The target was an HPt domain-containing protein from Tepidamorphaceae.

Target sequence: MEKRMGRSANTHRTPEAISVTPTAPPVDLVHLTRHSLGDTELEREVLQLFVAQSSVYLNRLKEASNGEQWRRATRTISGAARGIGAWNLAASADTAALFGHNVEDDRSRNAIIDVENQITLVNAYIRSLFLIH

Starting nanobody (VHH) sequence, numbered sequentially along the chain: EVQLVESGGGLVQAGGFLRLSCELRGSSFRLVAVAWFRQAPGKEREFVAGMNLLTYYAEFVKGRFTISRDNAKSTVYLQMSSLKPEDTAIYFCARSDDFFGPWYPEDLDYWGRGTQVTVSS

The predicted pose of the binder on its target:
């Protein structure tokens, strides 16, 4: 039963000729609810754990000194992101994995920046969920 | 002290069923990543199934084995069906300190002693 993607929406988005389109949230909560079987306390704990661990994951990526460390760091971020339904973060980590550590420094630096930006968006979103009653 | 205790192994005929159990002792069970690995004689230890929020299966066992957990008993199970002689191995339970970490042997921080599964033809 998928209540989350509720067509609750009396919300047909108006199809105006605008340059800005709505973006999906940084975390797919329907995915998370499906895999937690509706246990909201578990969902909260998993999301809080991600926020707590994400800086460790990012530091491992920034500090990778060879291709093996880089590959492991990107796979860890990608797996964690998929686990909570952070699809854009997962995509950024997968892209970083394709470049490898020994690719041009600019490409590795840009990949790290992209992953860091996505983690920032995900963490901000998660924190906002727990500020709302 | 973290301990993982496997049980449920034994001798079974091909096509049979077996349920392995892995009891986690000495730590909280709530947010735990646990996996089953197996090692046949003369072979490397290989991933079978793992569980954190999601479940993961090696391609060769998908559809025949099911990983599950009982939080009240701090126990993870591997339900095995349609067993083949090729499934004969020592089955190990392993745990990661990193709930989201990848499922390679070097990423698992704690290992049980293993339980023997023997599938006769």
């Amino acid at each position: 039963m998928e209540k989350r993607m509720g067509r609750s929406a009396n919300t047909h988005r108006t199809p105006e000729a605008i340059s800005v389109t709505p973006t999906a949230p940084p975390v797919d909560l329907v995915h998370l609810t499906r895999h937690s079987l509706g246990d909201t306390e578990l969902e909260r704990e998993v999301l809080q754990l991600f926020v707590a661990q994400s800086s460790v994951y990012l530091n491992r990526l920034k500090e990778a000194s060879n291709g093996e460390q880089w590959r492991r760091a990107t796979r860890t971020i990608s797996g964690a992101a998929r686990g909570i339904g952070a699809w854009n973060l997962a995509a950024s980590a997968d892209t970083a994995a394709l470049f490898g550590h020994n690719v041009e420094d600019d490409r590795s630096r840009n990949a790290i920046i992209d992953v860091e930006n996505q983690i920032t968006l995900v963490n901000a979103y998660i924190r906002s969920l727990f500020l709302i009653h | 002290e973290v301990q993982l205790v496997e049980s449920g192994g034994g001798l079974v005929q091909a096509g049979g069923f077996l349920r392995l159990s892995c009891e986690l002792r000495g730590s909280s069970f709530r947010l735990v990543a646990v996996a089953w690995f197996r090692q046949a004689p003369g072979k490397e230890r290989e991933f079978v199934a793992g569980m954190n929020l999601l479940t993961y299966y090696a391609e060769f066992v998908k559809g025949r084995f099911t990983i599950s957990r009982d939080n009240a008993k701090s126990t993870v199970y591997l339900q095995m069906s349609s067993l083949k002689p090729e499934d004969t191995a020592i089955y190990f339970c392993a745990r990661s300190d990193d709930f989201f970490g990848p499922w390679y042997p070097e990423d698992l921080d704690y290992w049980g002693r293993g339980t023997q599964v023997t599938v006769s033809s």

All structures and binding outcomes below were predicted by computation, and none was measured.

## Trial 1: F100M

Predicted affinity following F100M in CDR3 was lower than that of the parent sequence, here the starting design. Binder Phe100 had nestled against target Val46, Leu49, Phe50, Tyr57, Ala80 and Ile84, whereas methionine reached only Tyr57 and Ala80. New contacts from binder Leu54 and Tyr56 did not make up the difference. A flexible chain probably filled this hydrophobic pocket less well than a flat ring, and the edit was dropped.

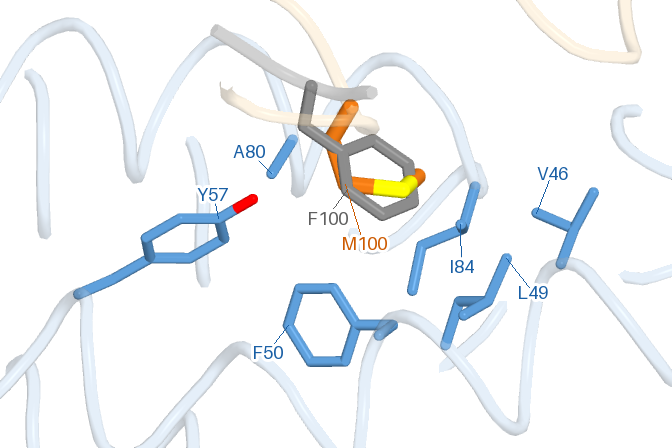
F100M with target Val46, Leu49, Phe50, Tyr57, Ala80 and Ile84, showing the old side chain in gray, the new one in orange and target residues in blue. Dashes in these pictures mark polar contacts in a single prediction; the text follows the consensus of the predictions, so the two can differ.

## Trial 2: D98S and E106L

Carrying D98S and E106L in CDR3, the binder was impaired in predicted binding relative to the parent sequence. Ser98 preserved the hydrogen bond to target Tyr57 but lost aspartate's packing there and its salt bridge to Arg60. Leu106 escaped the like charge of target Glu68 but gave up a salt bridge to Arg72, and the binder shifted. Lost charge pairing may have been responsible, although neither edit was tested alone. Both were discarded.

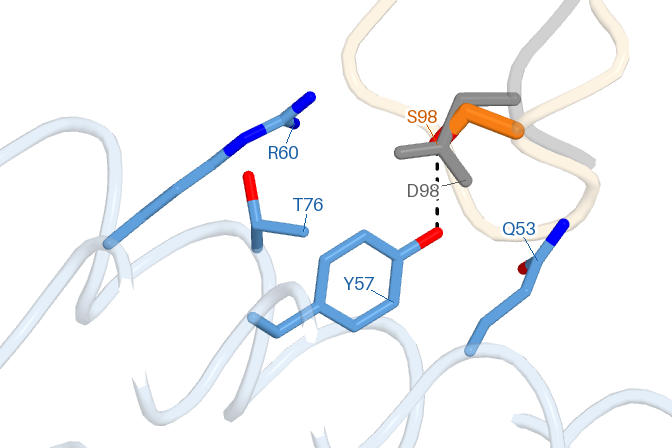
D98S with target Gln53, Tyr57, Arg60 and Thr76.

## Trial 3: R30L

The R30L variant, built from the parent sequence, was modelled as the weaker binder. In CDR1, Arg30 had lain against target Glu45 and formed a salt bridge with it, while leucine found no lasting partner. The binder moved, bringing its Leu54 against target Leu42 and Val46. The result suggested that the charge pair helped position CDR1, and arginine was retained.

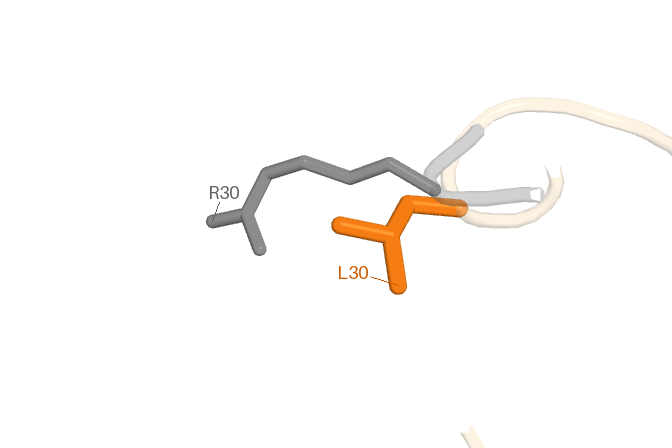
R30L, with the old binder superimposed on the new pose and no target residue near enough to be drawn.

## Trial 4: L31I and L54S

With L31I in CDR1 and L54S in CDR2, the variant was predicted to bind more weakly than the parent sequence. Ile31 rested against target Glu45 as leucine had. Ser54, however, only grazed target His35, where leucine had packed against both His35 and Gly83. Reduced nonpolar contact at position 54 was a plausible cause, but the pairing left this unproven, and neither edit was kept.

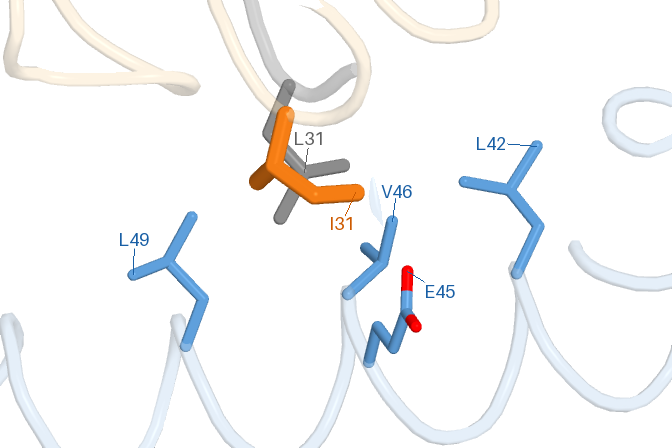
L31I with target Leu42, Glu45, Val46 and Leu49.

## Trial 5: L54Y, F100E and D107T

Due to L54Y, F100E and D107T, the modelled interaction was severely undermined relative to the parent sequence. The variant could not be placed reliably on the target, so its contacts were unknown. Glutamate at binder position 100 would put a charge in the hydrophobic pocket, and threonine could not reproduce the salt bridge from Asp107 to target Arg72. Either could have contributed, as could the bulkier Tyr54 near target His35. All were rejected.

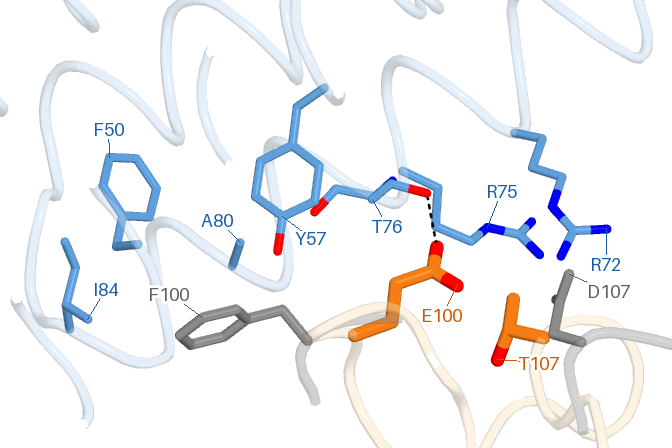
F100E and D107T with target Phe50, Tyr57, Arg72, Arg75, Thr76, Ala80 and Ile84.

## Trial 6: R30Y and L54F

Computed affinity following R30Y and L54F fell below that of the parent sequence. Binder Tyr30 still lay against target Glu45, but a hydrogen bond replaced the salt bridge. Phe54 met target His35 and Gly83, just as leucine had. A neutral donor may have been a poorer partner for glutamate than arginine was, though an effect of Phe54 could not be excluded. The parent sequence stayed unchanged.

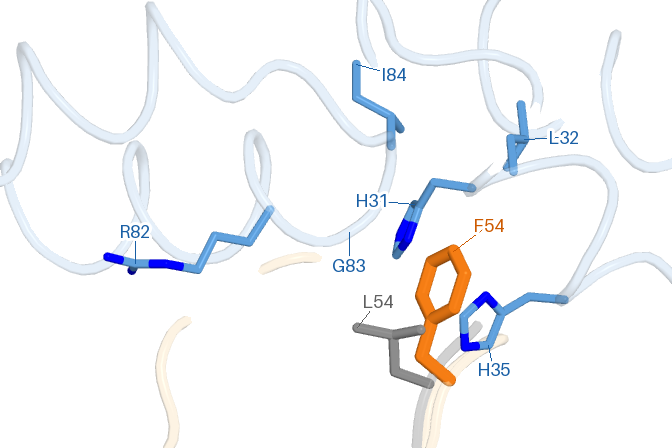
L54F with target His31, Leu32, His35, Arg82, Gly83 and Ile84.

## Trial 7: D98A and F100L

Carrying D98A and F100L, the binder was greatly impaired in predicted binding compared with the parent sequence. No dependable arrangement of the complex emerged, leaving only the old contacts as a guide. Alanine removed the carboxylate that had engaged target Tyr57 and Arg60, while leucine offered the pocket a smaller, nonaromatic group. Together they may have loosened this stretch of CDR3, and both were dropped.

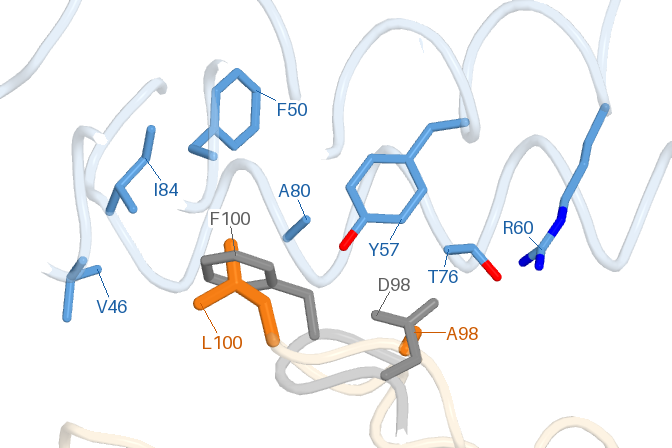
F100L and D98A with target Val46, Phe50, Tyr57, Arg60, Thr76, Ala80 and Ile84.

## Trial 8: L53T and Y104H

The variant with L53T in CDR2 and Y104H in CDR3 was predicted to be a weaker binder than the parent sequence. Thr53 traded leucine's contacts with target His35 and Ser36 for contact with Val46 and a hydrogen bond to the Gly83 backbone. His104 remained against target Arg75 but lacked tyrosine's hydrogen bond to it. The combined losses apparently outweighed the gains, and the pair was set aside.

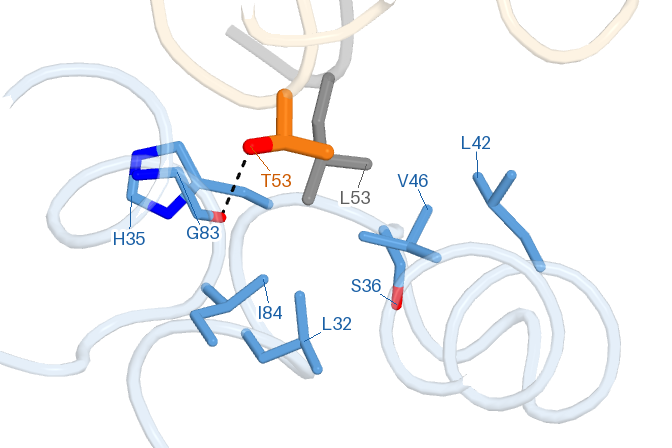
L53T with target Leu32, His35, Ser36, Leu42, Val46, Gly83 and Ile84.

## Trial 9: F100Y

Set against the parent sequence, the F100Y variant was computed to bind more weakly. Binder Tyr100 formed a hydrogen bond to the backbone of target Val46 and still touched Phe50, Tyr57 and Ala80, but no longer packed against Val46, Leu49 or Ile84. Accommodating a hydroxyl in this nonpolar pocket probably cost more than the hydrogen bond returned. Phenylalanine was retained.

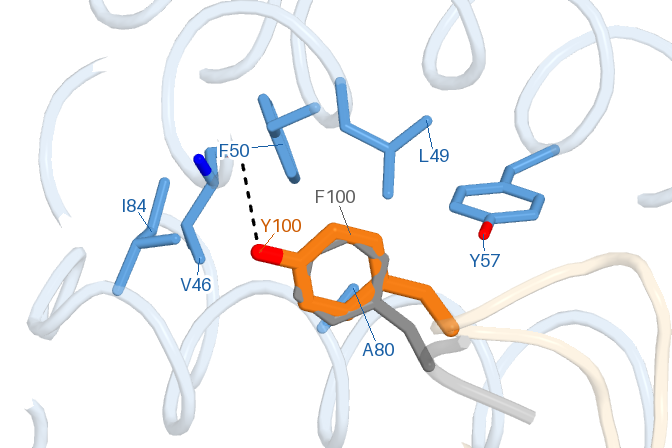
F100Y with target Val46, Leu49, Phe50, Tyr57, Ala80 and Ile84.

## Trial 10: L53V and F99E

With L53V and F99E, the predicted interaction was sharply weakened relative to the parent sequence. The binder's position became too uncertain to assign contacts. Its Phe99 had covered target Val46 and Leu49, a nonpolar patch unlikely to welcome glutamate, and valine shortened the side chain that had reached target His35 and Ser36. Their effects could not be separated, and neither edit was carried forward.

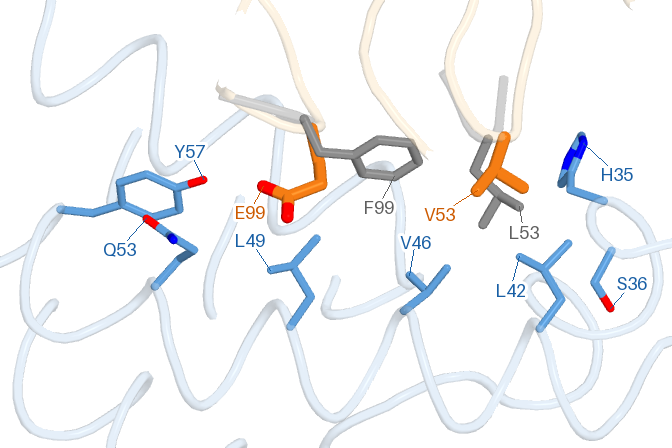
L53V and F99E, with the variant superimposed on the earlier design's pose, beside target His35, Ser36, Leu42, Val46, Leu49, Gln53 and Tyr57.

## Trial 11: L53W and Y104D

Predicted affinity following L53W and Y104D was higher than that of the parent sequence. Binder Trp53 kept the contacts with target His35 and Ser36, extended to Leu32, Leu42, Val46 and Gly83, and hydrogen-bonded to the Gly83 backbone. Asp104 replaced tyrosine's hydrogen bond and packing at target Arg75 with salt bridges to both Arg72 and Arg75.

Elsewhere, binder Leu31 gained contact with target Leu49, while binder Asp98 lost its salt bridge to Arg60 and Phe100 its contact with Tyr57. The broad indole ring and the added charge pairing could each have helped, but neither was isolated. This variant became the parent sequence.

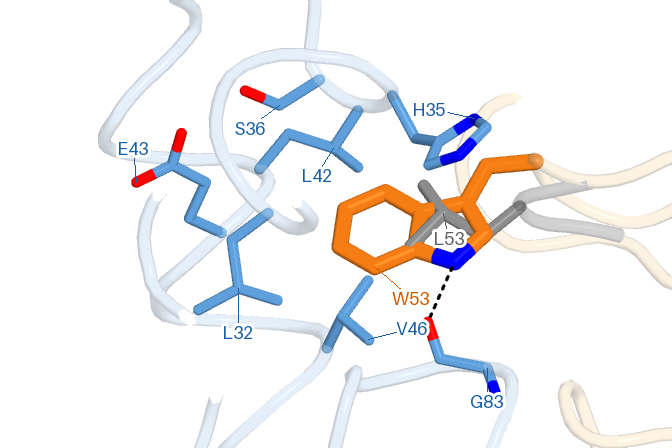
L53W with target Leu32, His35, Ser36, Leu42, Glu43, Val46 and Gly83.

## Trial 12: L54K and D104G

Carrying L54K and D104G, the binder was severely impaired in modelled binding relative to the new parent sequence. Lys54 maintained leucine's contact with target His35, but Gly104 lost the salt bridges to target Arg72 and Arg75, and the binder changed position. The contacts pointed to the missing aspartate, although the added positive charge or a more flexible loop might also have mattered. Both edits were rejected.

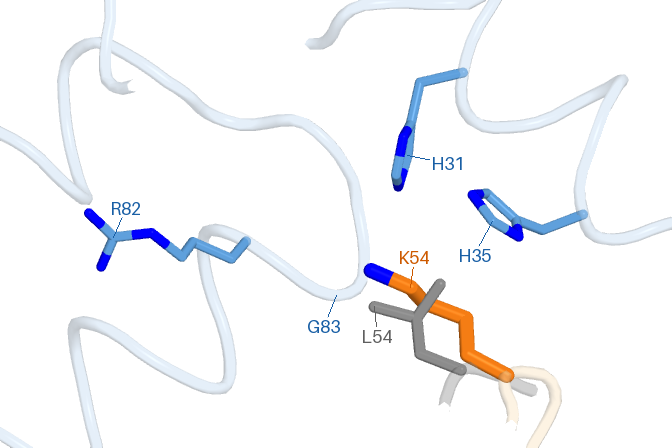
L54K with target His31, His35, Arg82 and Gly83.

## Trial 13: L54M

The L54M variant, built from the parent sequence, was predicted to be the stronger binder. Binder Leu54 had by now touched only target His35, whereas methionine also reached His31 and Gly83. Its longer, unbranched chain probably followed this surface more closely. The edit was carried forward, even though binder Glu106 again lay near the like charge of target Glu68.

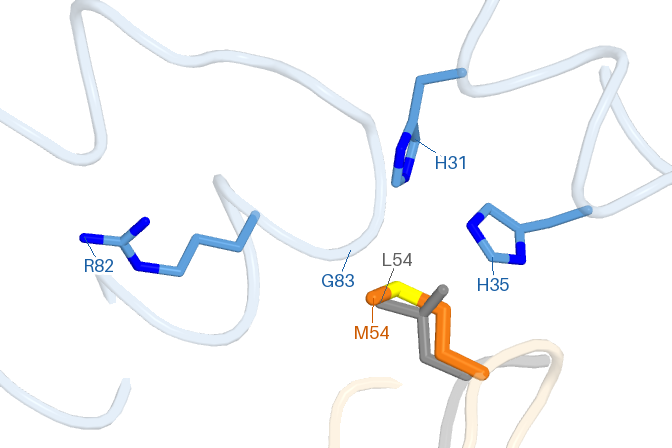
L54M with target His31, His35, Arg82 and Gly83.

## Trial 14: G101Q, P102V and W103R

With G101Q, P102V and W103R in CDR3, the variant was expected to bind more tightly than the parent sequence. Binder Gly101 had made no consistent contact, but glutamine lay against target Thr76 and hydrogen-bonded to its backbone. Val102 gave up proline's contact with Thr76, and position 103 had no stable target partner before or after. The new hydrogen bond was one possible explanation and altered loop shape another, so no single edit could be credited. All three entered the parent sequence.

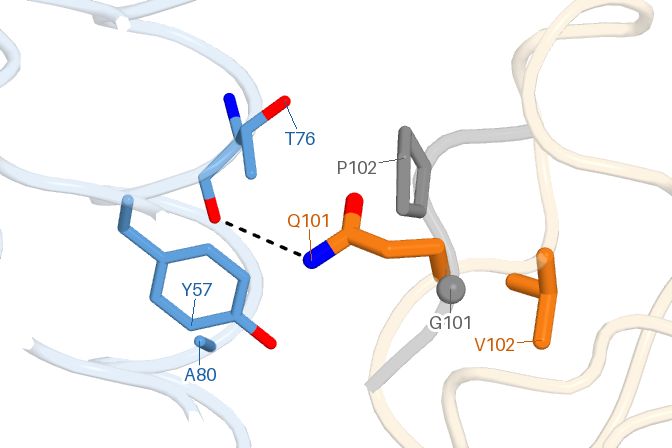
G101Q and P102V with target Tyr57, Thr76 and Ala80.

## Trial 15: F100G

Due to F100G, the computed interaction was greatly undermined relative to the parent sequence. The binder's ring had filled the space among target Val46, Leu49, Phe50, Ala80 and Ile84, while glycine merely brushed Gly79 and Ala80. Hydrogen bonds from binder Asp98 to target Tyr57 and from binder Gln101 to target Thr76 also disappeared. New salt bridges from Asp98 to target Arg60 and Arg72 apparently could not offset the emptied pocket, and the edit was discarded.

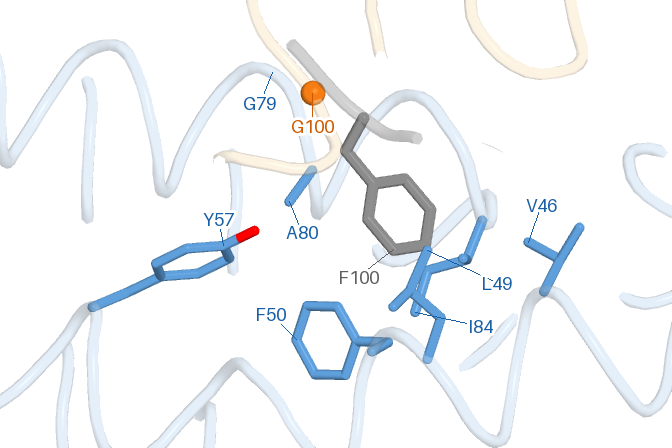
F100G with target Val46, Leu49, Phe50, Tyr57, Gly79, Ala80 and Ile84.

## Final design and target preferences

The best design came from trial 14 and carried L53W, L54M, G101Q, P102V, W103R and Y104D. Its predicted binding was far better than that of the starting design, and its interface was modelled with confidence.

Final sequence: EVQLVESGGGLVQAGGFLRLSCELRGSSFRLVAVAWFRQAPGKEREFVAGMNWMTYYAEFVKGRFTISRDNAKSTVYLQMSSLKPEDTAIYFCARSDDFFQVRDPEDLDYWGRGTQVTVSS

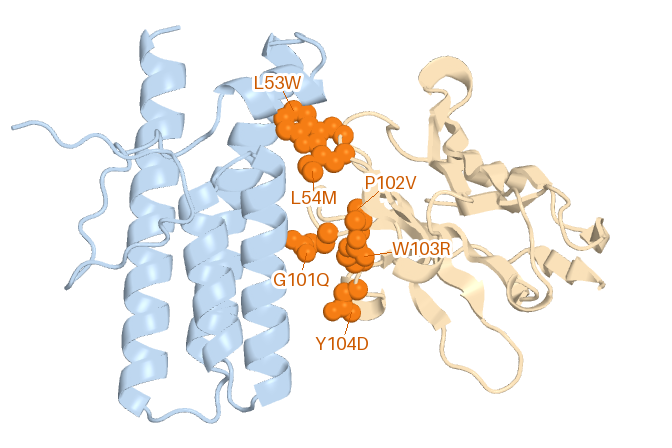
The whole final complex, with the target in pale blue, the binder in pale orange and side chains that differ from the start as orange spheres.

On this largely helical site, the predictions favored a hydrophobic core flanked by charge pairs. Phenylalanine at binder position 100 had the clearest support, outperforming methionine, tyrosine and glycine in single edits, while neighboring Phe99 covered target Val46 and Leu49. In CDR2, they favored a flexible, nonpolar methionine at 54 and, as part of a paired edit, a large tryptophan at 53, both beside target His35.

Around this core, the favored binder presented Arg30 to target Glu45, Asp104 to target Arg72 and Arg75, and Glu106 and Asp107 to Arg72. Its Asp98 and Gln101 supplied hydrogen bonds to target Tyr57 and Thr76, respectively. Of these polar positions, only 30 was tested alone. The predictions argued against shrinking the aromatic anchor at 100, placing polar or charged groups against the hydrophobic patch, and replacing salt-bridging side chains with neutral ones.